Designing an antibody against a Hymenobacter sorting domain protein

An arginine on a beta strand, with tyrosines, threonines and lysines nearby, marks the site on this target, a secretion system C-terminal sorting domain-containing protein from Hymenobacter. All structures and binding effects here are computed, not measured, and may be mistaken.

Target sequence: MELQQRSIQTEAYPNPTGRDATINFSVPRSGHVKVDVYNALGSYVTTLYDGDAKGGENNAVVLKGAQLPTGTYYYKVTSDGKTKTNRISLVK

Starting antibody Fv: VH: QVQLVESGGGVVQPGRSLRLSCAASGFTFSNYAMHWVRQAPGKGLEWVALIRYDGSKKYYADSVKGRFTISRDNSKNTVYLQVNTLRAEDTALYYCARDLSTYPNTVISGLAYWGQGTLVTVSS VL: QSVLTQPPSVSAAPGQMVTISCSGSSSNFGIAEISWYQHLPGTAPKLLIYDDNDRPSGIPDRFSGSKSGTSVTLGITGLQTGDEADYYCGTEELSTQTGVFGGGTKLTVL

The predicted pose of the binder on its target:
Amino acid sequence: MELQQRSIQTEAYPNPTGRDATINFSVPRSGHVKVDVYNALGSYVTTLYDGDAKGGENNAVVLKGAQLPTGTYYYKVTSDGKTKTNRISLVK
Amino acid sequence: QVQLVESGGGVVQPGRSLRLSCAASGFTFSNYAMHWVRQAPGKGLEWVALIRYDGSKKYYADSVKGRFTISRDNSKNTVYLQVNTLRAEDTALYYCARDLSTYPNTVISGLAYWGQGTLVTVSS
Amino acid sequence: QSVLTQPPSVSAAPGQMVTISCSGSSSNFGIAEISWYQHLPGTAPKLLIYDDNDRPSGIPDRFSGSKSGTSVTLGITGLQTGDEADYYCGTEELSTQTGVFGGGTKLTVL
């Protein structure tokens, strides 16, 4: 079985974005999930999700870019001691 | 089963050029970032370059920036490394590797599949 | 170009355990996930750990990865003579979006 099929699944769109990006995520097992955002320098920006999620369900949160500088951002989905980090490019 | 086969290495004089190729099979090539990694004799692994799944972005180690160019042809399942203005310190075994990160994700996750490498020797 | 810091060597007897540390000087070190590689002479490198603590299929659970903040380690228990190899950590340098490896650790099993 492919490694990615039994892990955190996540993507963001549009990417690049002119303003907002929707982050979809799903986790393989029910539990607590956090979605944190960092800038390119590694500084914490915000937390977009901090709560329970059911395994196998799709979830969505929005990174709102209106008050953020143009640049590269990273979001990290954490669940059950596992983590996945992806990149969002904000180009105003 | 995933296979990566490098070719194009050889013995060349300083200042010359080579084109390295990596033929890929056993996976949907256009979904994955591809990397070049090298190891000079007696040294550790050095990351050299990557190209995103669609070829839209290319990134290079400082040691090769401006001299090396990574490219890919998704219709031929092949990634290339054009190595120009070769120096003695470029002597190394050059590996092609596939990132675990898959479309649409672009952050490096881990290099799960590697070729056996192609040797570049730069000597006068 | 930055290189992640690892001890140059570690050693232990068969059946024992070792840990190998990995650190980076970048302010964003630890945000991107860490991978670990085994490199036996004459072979291609082999992925042992990805996404900080996941094992690819076929890697025994005596290999484990750990990350707590910027504290990053590879653990190897039940050492075998076949584990004698070079070990590298790897990650993305977020500021340049480039790959980076550690300097490598030579494991000797006596």
């Amino acid at each position: 079985m492919e490694l990615q099929q039994r892990s955190i699944q996540t993507e963001a769109y549009p990417n690049p974005t002119g303003r907002d990006a929707t982050i979809n995520f799903s986790v393989p097992r029910s539990g607590h999930v956090k979605v944190d955002v960092y800038n390119a320098l590694g500084s914490y920006v915000t937390t977009l999700y901090d709560g329970d999620a059911k395994g196998g369900e799709n979830n969505a949160v929005v990174l709102k870019g209106a008050q953020l500088p143009t640049g590269t951002y990273y979001y990290k989905v954490t669940s059950d001691g596992k983590t996945k980090t992806n990149r969002i490019s904000l180009v105003k | 089963q995933v296979q990566l086969v490098e070719s194009g290495g050889g013995v060349v004089q300083p200042g010359r050029s080579l084109r390295l190729s990596c033929a890929a099979s056993g996976f949907t090539f256009s979904n994955y970032a591809m990397h070049w990694v090298r190891q000079a004799p007696g040294k550790g692994l050095e990351w050299v370059a990557l190209i995103r799944y669609d070829g839209s972005k290319k990134y290079y180690a400082d040691s090769v920036k401006g001299r090396f160019t990574i490219s890919r042809d998704n219709s031929k399942n092949t990634v290339y490394l054009q190595v120009n203005t070769l120096r003695a310190e470029d002597t190394a075994l050059y590996y092609c590797a596939r990132d675990l990160s898959t479309y649409p994700n672009t952050v490096i996750s881990g290099l799960a599949y590697w070729g056996q490498g192609t040797l570049v020797t730069v000597s006068s | 170009q930055s290189v992640l810091t690892q001890p140059p060597s570690v050693s232990a007897a068969p059946g024992q355990m070792v840990t190998i540390s990995c650190s980076g000087s970048s302010s964003n070190f630890g945000i991107a996930e860490i991978s670990w590689y085994q490199h036996l002479p004459g072979t291609a490198p082999k992925l042992l750990i990805y996404d900080d603590n996941d094992r690819p299929s076929g890697i025994p659970d005596r290999f484990s990865g750990s990350k707590s903040g910027t504290s990053v380690t590879l653990g190897i228990t039940g050492l075998q003579t076949g584990d004698e190899a070079d070990y590298y950590c790897g990650t993305e340098e977020l500021s340049t979006q480039t790959g980076v490896f550690g300097g490598g650790t030579k494991l000797t099993v006596l």

H: and L: mark the antibody's heavy and light chains, each numbered sequentially; unprefixed residues belong to the target. Each mutant is made from, and compared with, the baseline, meaning the best design so far.

1. What happens with H:Val107 to Leu and L:Asp51 to Tyr? The mutant underperforms in silico. In CDR-H3, leucine still rests against Tyr74, Thr85 and Arg87 but leaves Asn86, as does H:Asn105. In CDR-L2, a salt bridge to Lys84 becomes simple packing. Either the bulkier side chain or the lost charge could be responsible.

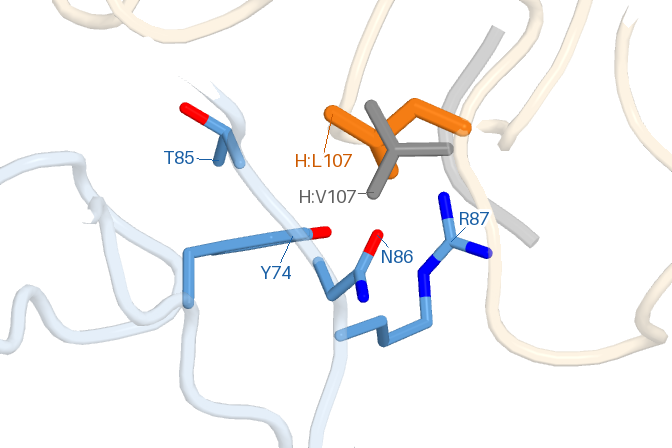
H:Val107 to Leu beside Tyr74, Thr85, Asn86 and Arg87, with the old side chain gray, the new one orange and target residues blue. These views use one predicted model apiece and draw its polar contacts as dashes; the text counts only contacts that most of the models share.

2. How do L:Asn28 to Arg and L:Gln97 to Met fare? They are predicted to be harmful. The CDR-L1 arginine hydrogen-bonds to the Leu41 backbone, but L:Ser27 stops doing so. In CDR-L3, methionine lies against Thr72 and Arg87 without glutamine's hydrogen bond, perhaps leaving Arg87 less well satisfied.

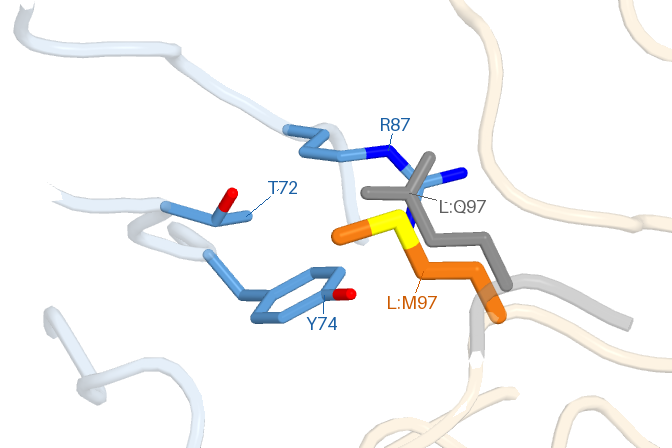
L:Gln97 to Met near Thr72, Tyr74 and Arg87.

3. What does L:Glu33 to Leu do alone? It outperforms in silico and becomes the baseline. This CDR-L1 position gives up a salt bridge to Lys76 and hydrogen bonds to Thr83 and Thr85, and packs against those threonines. The antibody shifts, bringing L:Ile31 onto Tyr74 and the L:Gly30 backbone to Lys76. The gain may owe more to this reseating than to leucine's own contacts.

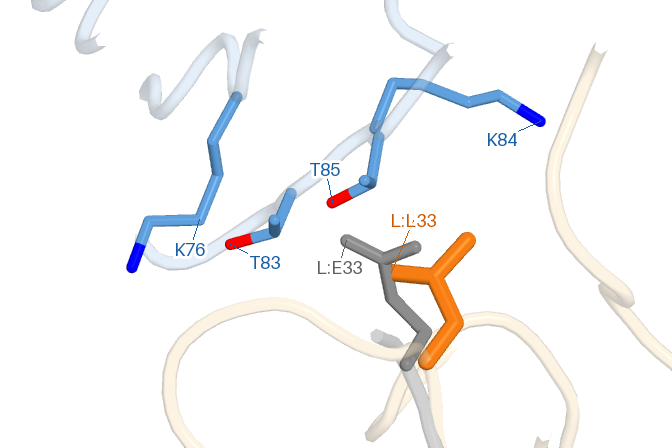
L:Glu33 to Leu among Lys76, Thr83, Lys84 and Thr85.

4. What follows from L:Asp54 to Asn with L:Gln97 to Glu? The pair is predicted to be helpful, and both edits are kept. L:Glu97 adds a salt bridge to Arg87, while in CDR-L2 the salt bridge to Lys82 becomes a hydrogen bond. Negative charge may be worth more beside Arg87, though neither edit is tested alone.

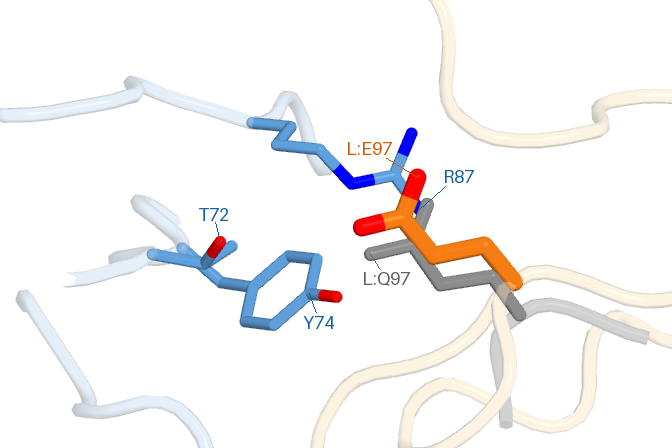
L:Gln97 to Glu near Thr72, Tyr74 and Arg87.

5. What about H:Pro104 to Asn with L:Leu33 to Glu? The mutant comes out about level in silico, so the baseline stays. H:Asn104 remains against Glu11 and bonds to Asn86 through its backbone. Glutamate recovers its polar contacts, but L:Gly30 releases Lys76. Gains and losses may cancel.

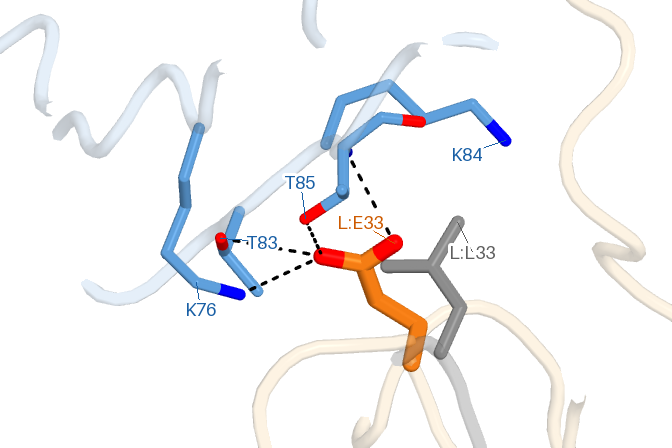
L:Leu33 to Glu among Lys76, Thr83, Lys84 and Thr85.

6. How do H:Thr106 to Asp and L:Ile34 to Glu compare? They are predicted to be harmless, but bring no gain and are dropped. Aspartate trades hydrogen bonds to Arg87 for a salt bridge, possibly an even exchange because L:Glu92 and L:Glu97 already pair with that arginine. Neither residue at L:34 steadily touches the target.

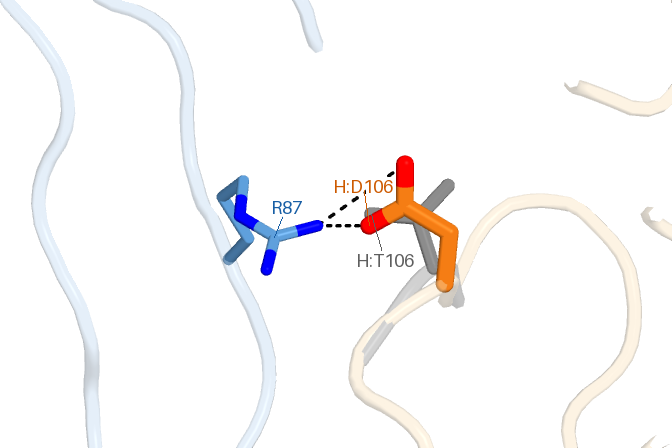
H:Thr106 to Asp beside Arg87.

7. What comes of L:Leu33 to Arg and L:Asn53 to Gln? This mutant underperforms badly in silico. Arginine finds hydrogen bonds to Asn86 and the Thr85 backbone, but puts positive charge beside Lys84. Glutamine merely leans on Lys82, losing the hydrogen bonds L:Asn53 makes with it and with the Gly81 backbone. Repulsion and a loosened CDR-L2 are both plausible causes.

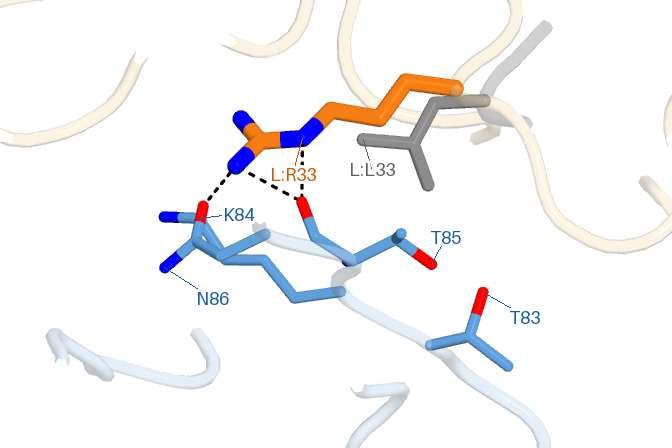
L:Leu33 to Arg beside Thr83, Lys84, Thr85 and Asn86.

8. And if L:Asn53 to Gln comes with L:Asp52 to Leu? The combination is predicted to be very harmful. The antibody shifts, glutamine has no lasting contact, the new leucine only grazes Lys76, and L:Leu33 leaves Thr83 and Lys84. Glutamine's presence in both large setbacks suggests that the shorter asparagine fits better, without proving it.

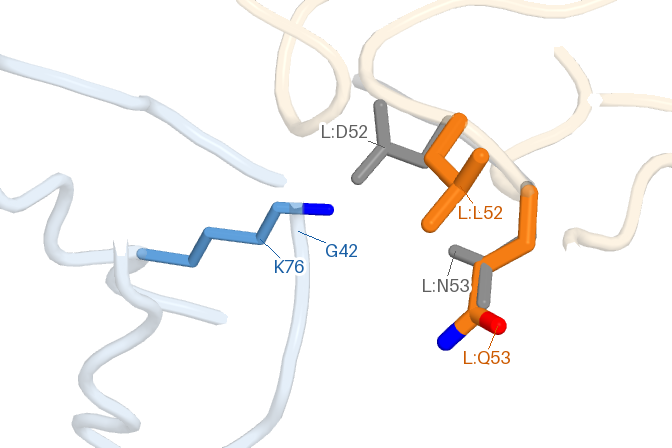
L:Asn53 to Gln and L:Asp52 to Leu with Gly42 and Lys76, the old binder laid onto the new pose.

9. Where do L:Leu33 to Asn and L:Ser57 to Tyr lead? They make little predicted difference and are not kept. Asparagine bonds to the Thr85 backbone but gives up packing against Thr83 and Lys84, while the CDR-L2 tyrosine reaches Gln5. In this company, L:33 need not be hydrophobic.

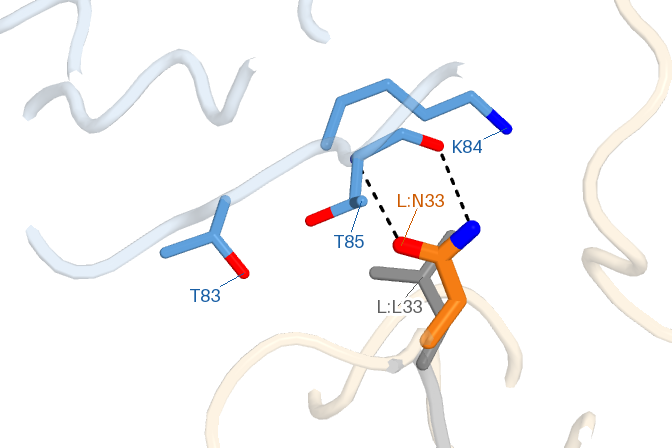
L:Leu33 to Asn beside Thr83, Lys84 and Thr85.

10. What is the effect of L:Asp52 to Tyr and L:Pro56 to Met? In silico, the mutant underperforms. Neither CDR-L2 position has much target contact before or after, so direct contacts explain little. The cost may be indirect: L:Leu33 slips off Thr83 and Lys84, and the framework's L:Lys67 approaches the like-charged Lys76.

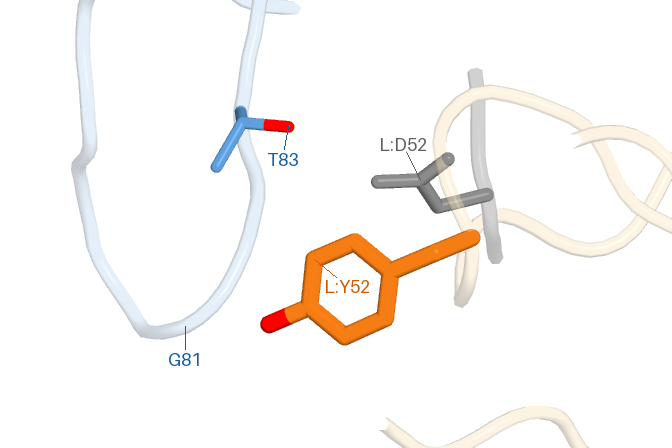
L:Asp52 to Tyr near Gly81 and Thr83.

11. How does H:Pro104 to His fare with L:Asn54 to Leu? The mutant outperforms the baseline in silico and replaces it. Histidine keeps the packing against Glu11 and hydrogen-bonds to it, which proline cannot do, while its backbone bonds to Asn86. Leucine swaps a hydrogen bond to Lys82 for packing, plausibly along lysine's hydrocarbon stem. The credit cannot be divided.

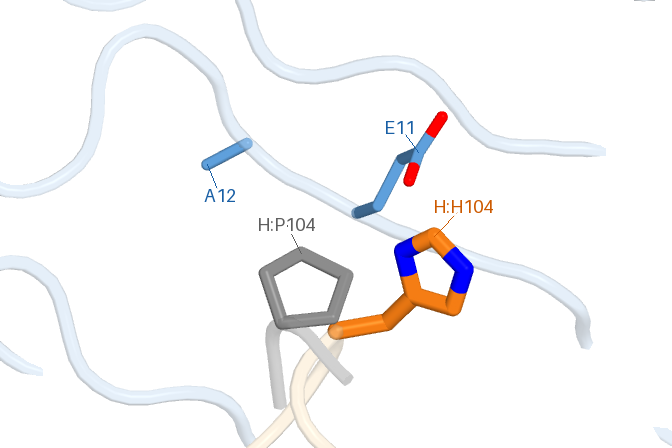
H:Pro104 to His beside Glu11 and Ala12.

12. What does L:Gly30 to Ile change? The edit is predicted to be harmless but no improvement, and glycine stays. The backbone bond to Lys76 persists, and the added side chain meets Tyr38 to no evident benefit.

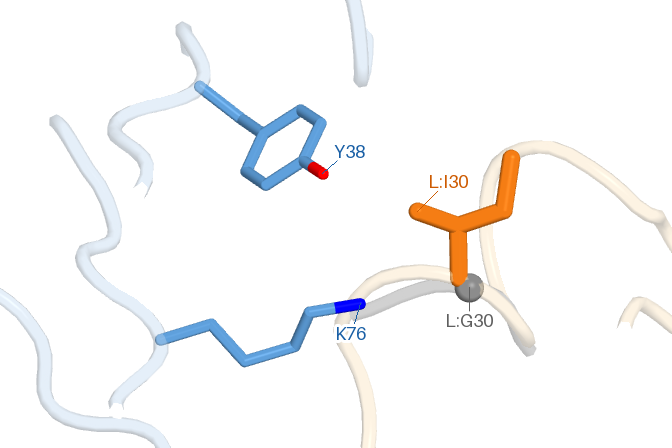
L:Gly30 to Ile near Tyr38 and Lys76.

13. What about H:Val107 to Thr? It is predicted to be harmful. Threonine, similar in shape, keeps the packing against Tyr74, Thr85, Asn86 and Arg87 and even bonds to the Thr85 backbone. The contacts alone do not explain the loss; burying a hydroxyl may cost more than that bond repays.

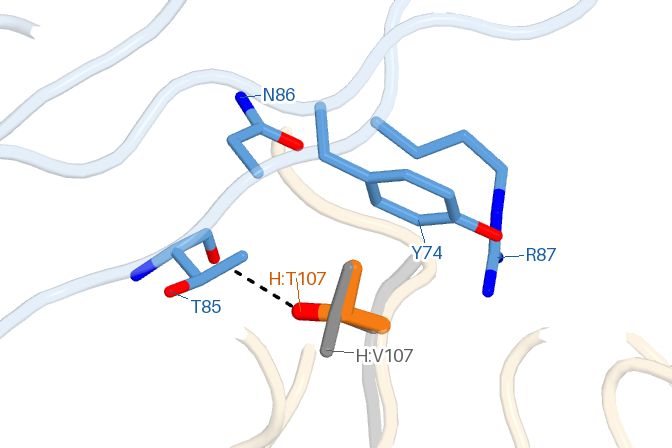
H:Val107 to Thr beside Tyr74, Thr85, Asn86 and Arg87.

14. How does H:Tyr113 to Leu turn out? It roughly ties with the baseline in silico and is not adopted. This CDR-H3 position loses its packing against Met1 and its hydrogen bonds to Glu2 and the Met1 backbone. Such contacts with a possibly flexible chain end appear to count for little.

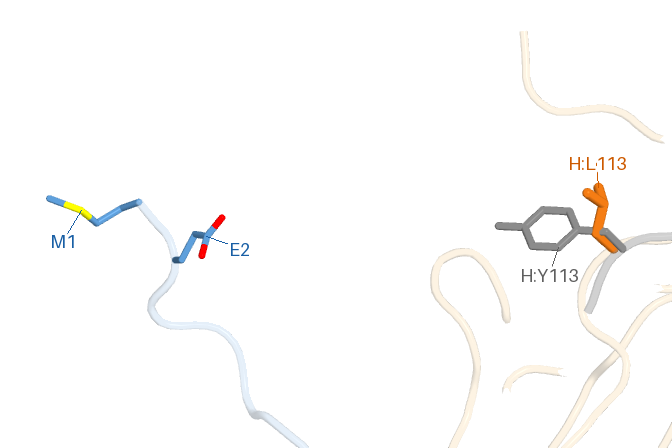
H:Tyr113 to Leu near Met1 and Glu2.

15. What results from L:Ile31 to Gly? The mutant underperforms by a wide margin in silico. The backbone bond to Thr85 survives, but packing against Tyr38, Gly42 and Tyr74 disappears. New hydrogen bonds from CDR-L3 apparently cannot make up for uncovering this aromatic patch, and glycine may also loosen CDR-L1.

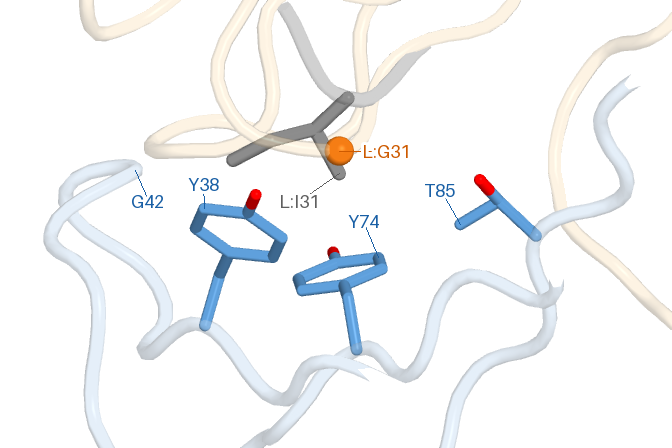
L:Ile31 to Gly among Tyr38, Gly42, Tyr74 and Thr85.

The best design is mutant 11, which far outperforms the start in silico and has a confidently predicted interface. Its net edits are H:Pro104 to His, L:Glu33 to Leu, L:Asp54 to Leu and L:Gln97 to Glu.

Final sequence: VH: QVQLVESGGGVVQPGRSLRLSCAASGFTFSNYAMHWVRQAPGKGLEWVALIRYDGSKKYYADSVKGRFTISRDNSKNTVYLQVNTLRAEDTALYYCARDLSTYHNTVISGLAYWGQGTLVTVSS VL: QSVLTQPPSVSAAPGQMVTISCSGSSSNFGIALISWYQHLPGTAPKLLIYDDNLRPSGIPDRFSGSKSGTSVTLGITGLQTGDEADYYCGTEELSTETGVFGGGTKLTVL

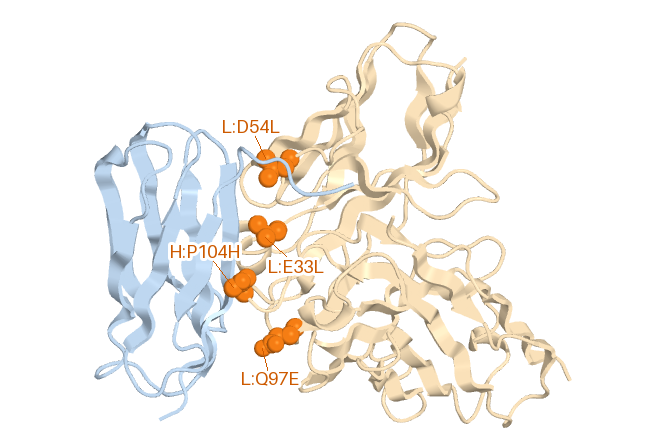
The final complex, with the target pale blue, the binder pale orange and side chains that differ from the start as orange spheres.

For this target, the predictions favor a nonpolar core: L:Ile31 against Tyr38 and Tyr74, a compact H:Val107 against Tyr74 and Thr85 to Arg87, and L:Leu33 over Thr83 to Thr85. Single edits support each, though L:33 also accepts glutamate or asparagine alongside other changes. On the weaker evidence of paired edits, they favor glutamate at L:97 for Arg87, aspartate at L:51 for Lys84, histidine at H:104 for Glu11, asparagine at L:53 for the Gly81 backbone and leucine at L:54 against Lys82.

They disfavor removing the L:31 side chain or making H:107 polar, and probably also positive charge beside Lys84 and bulky replacements at L:52 or L:53. In these models, an extra hydrogen bond does not compensate for losing nonpolar character in the core.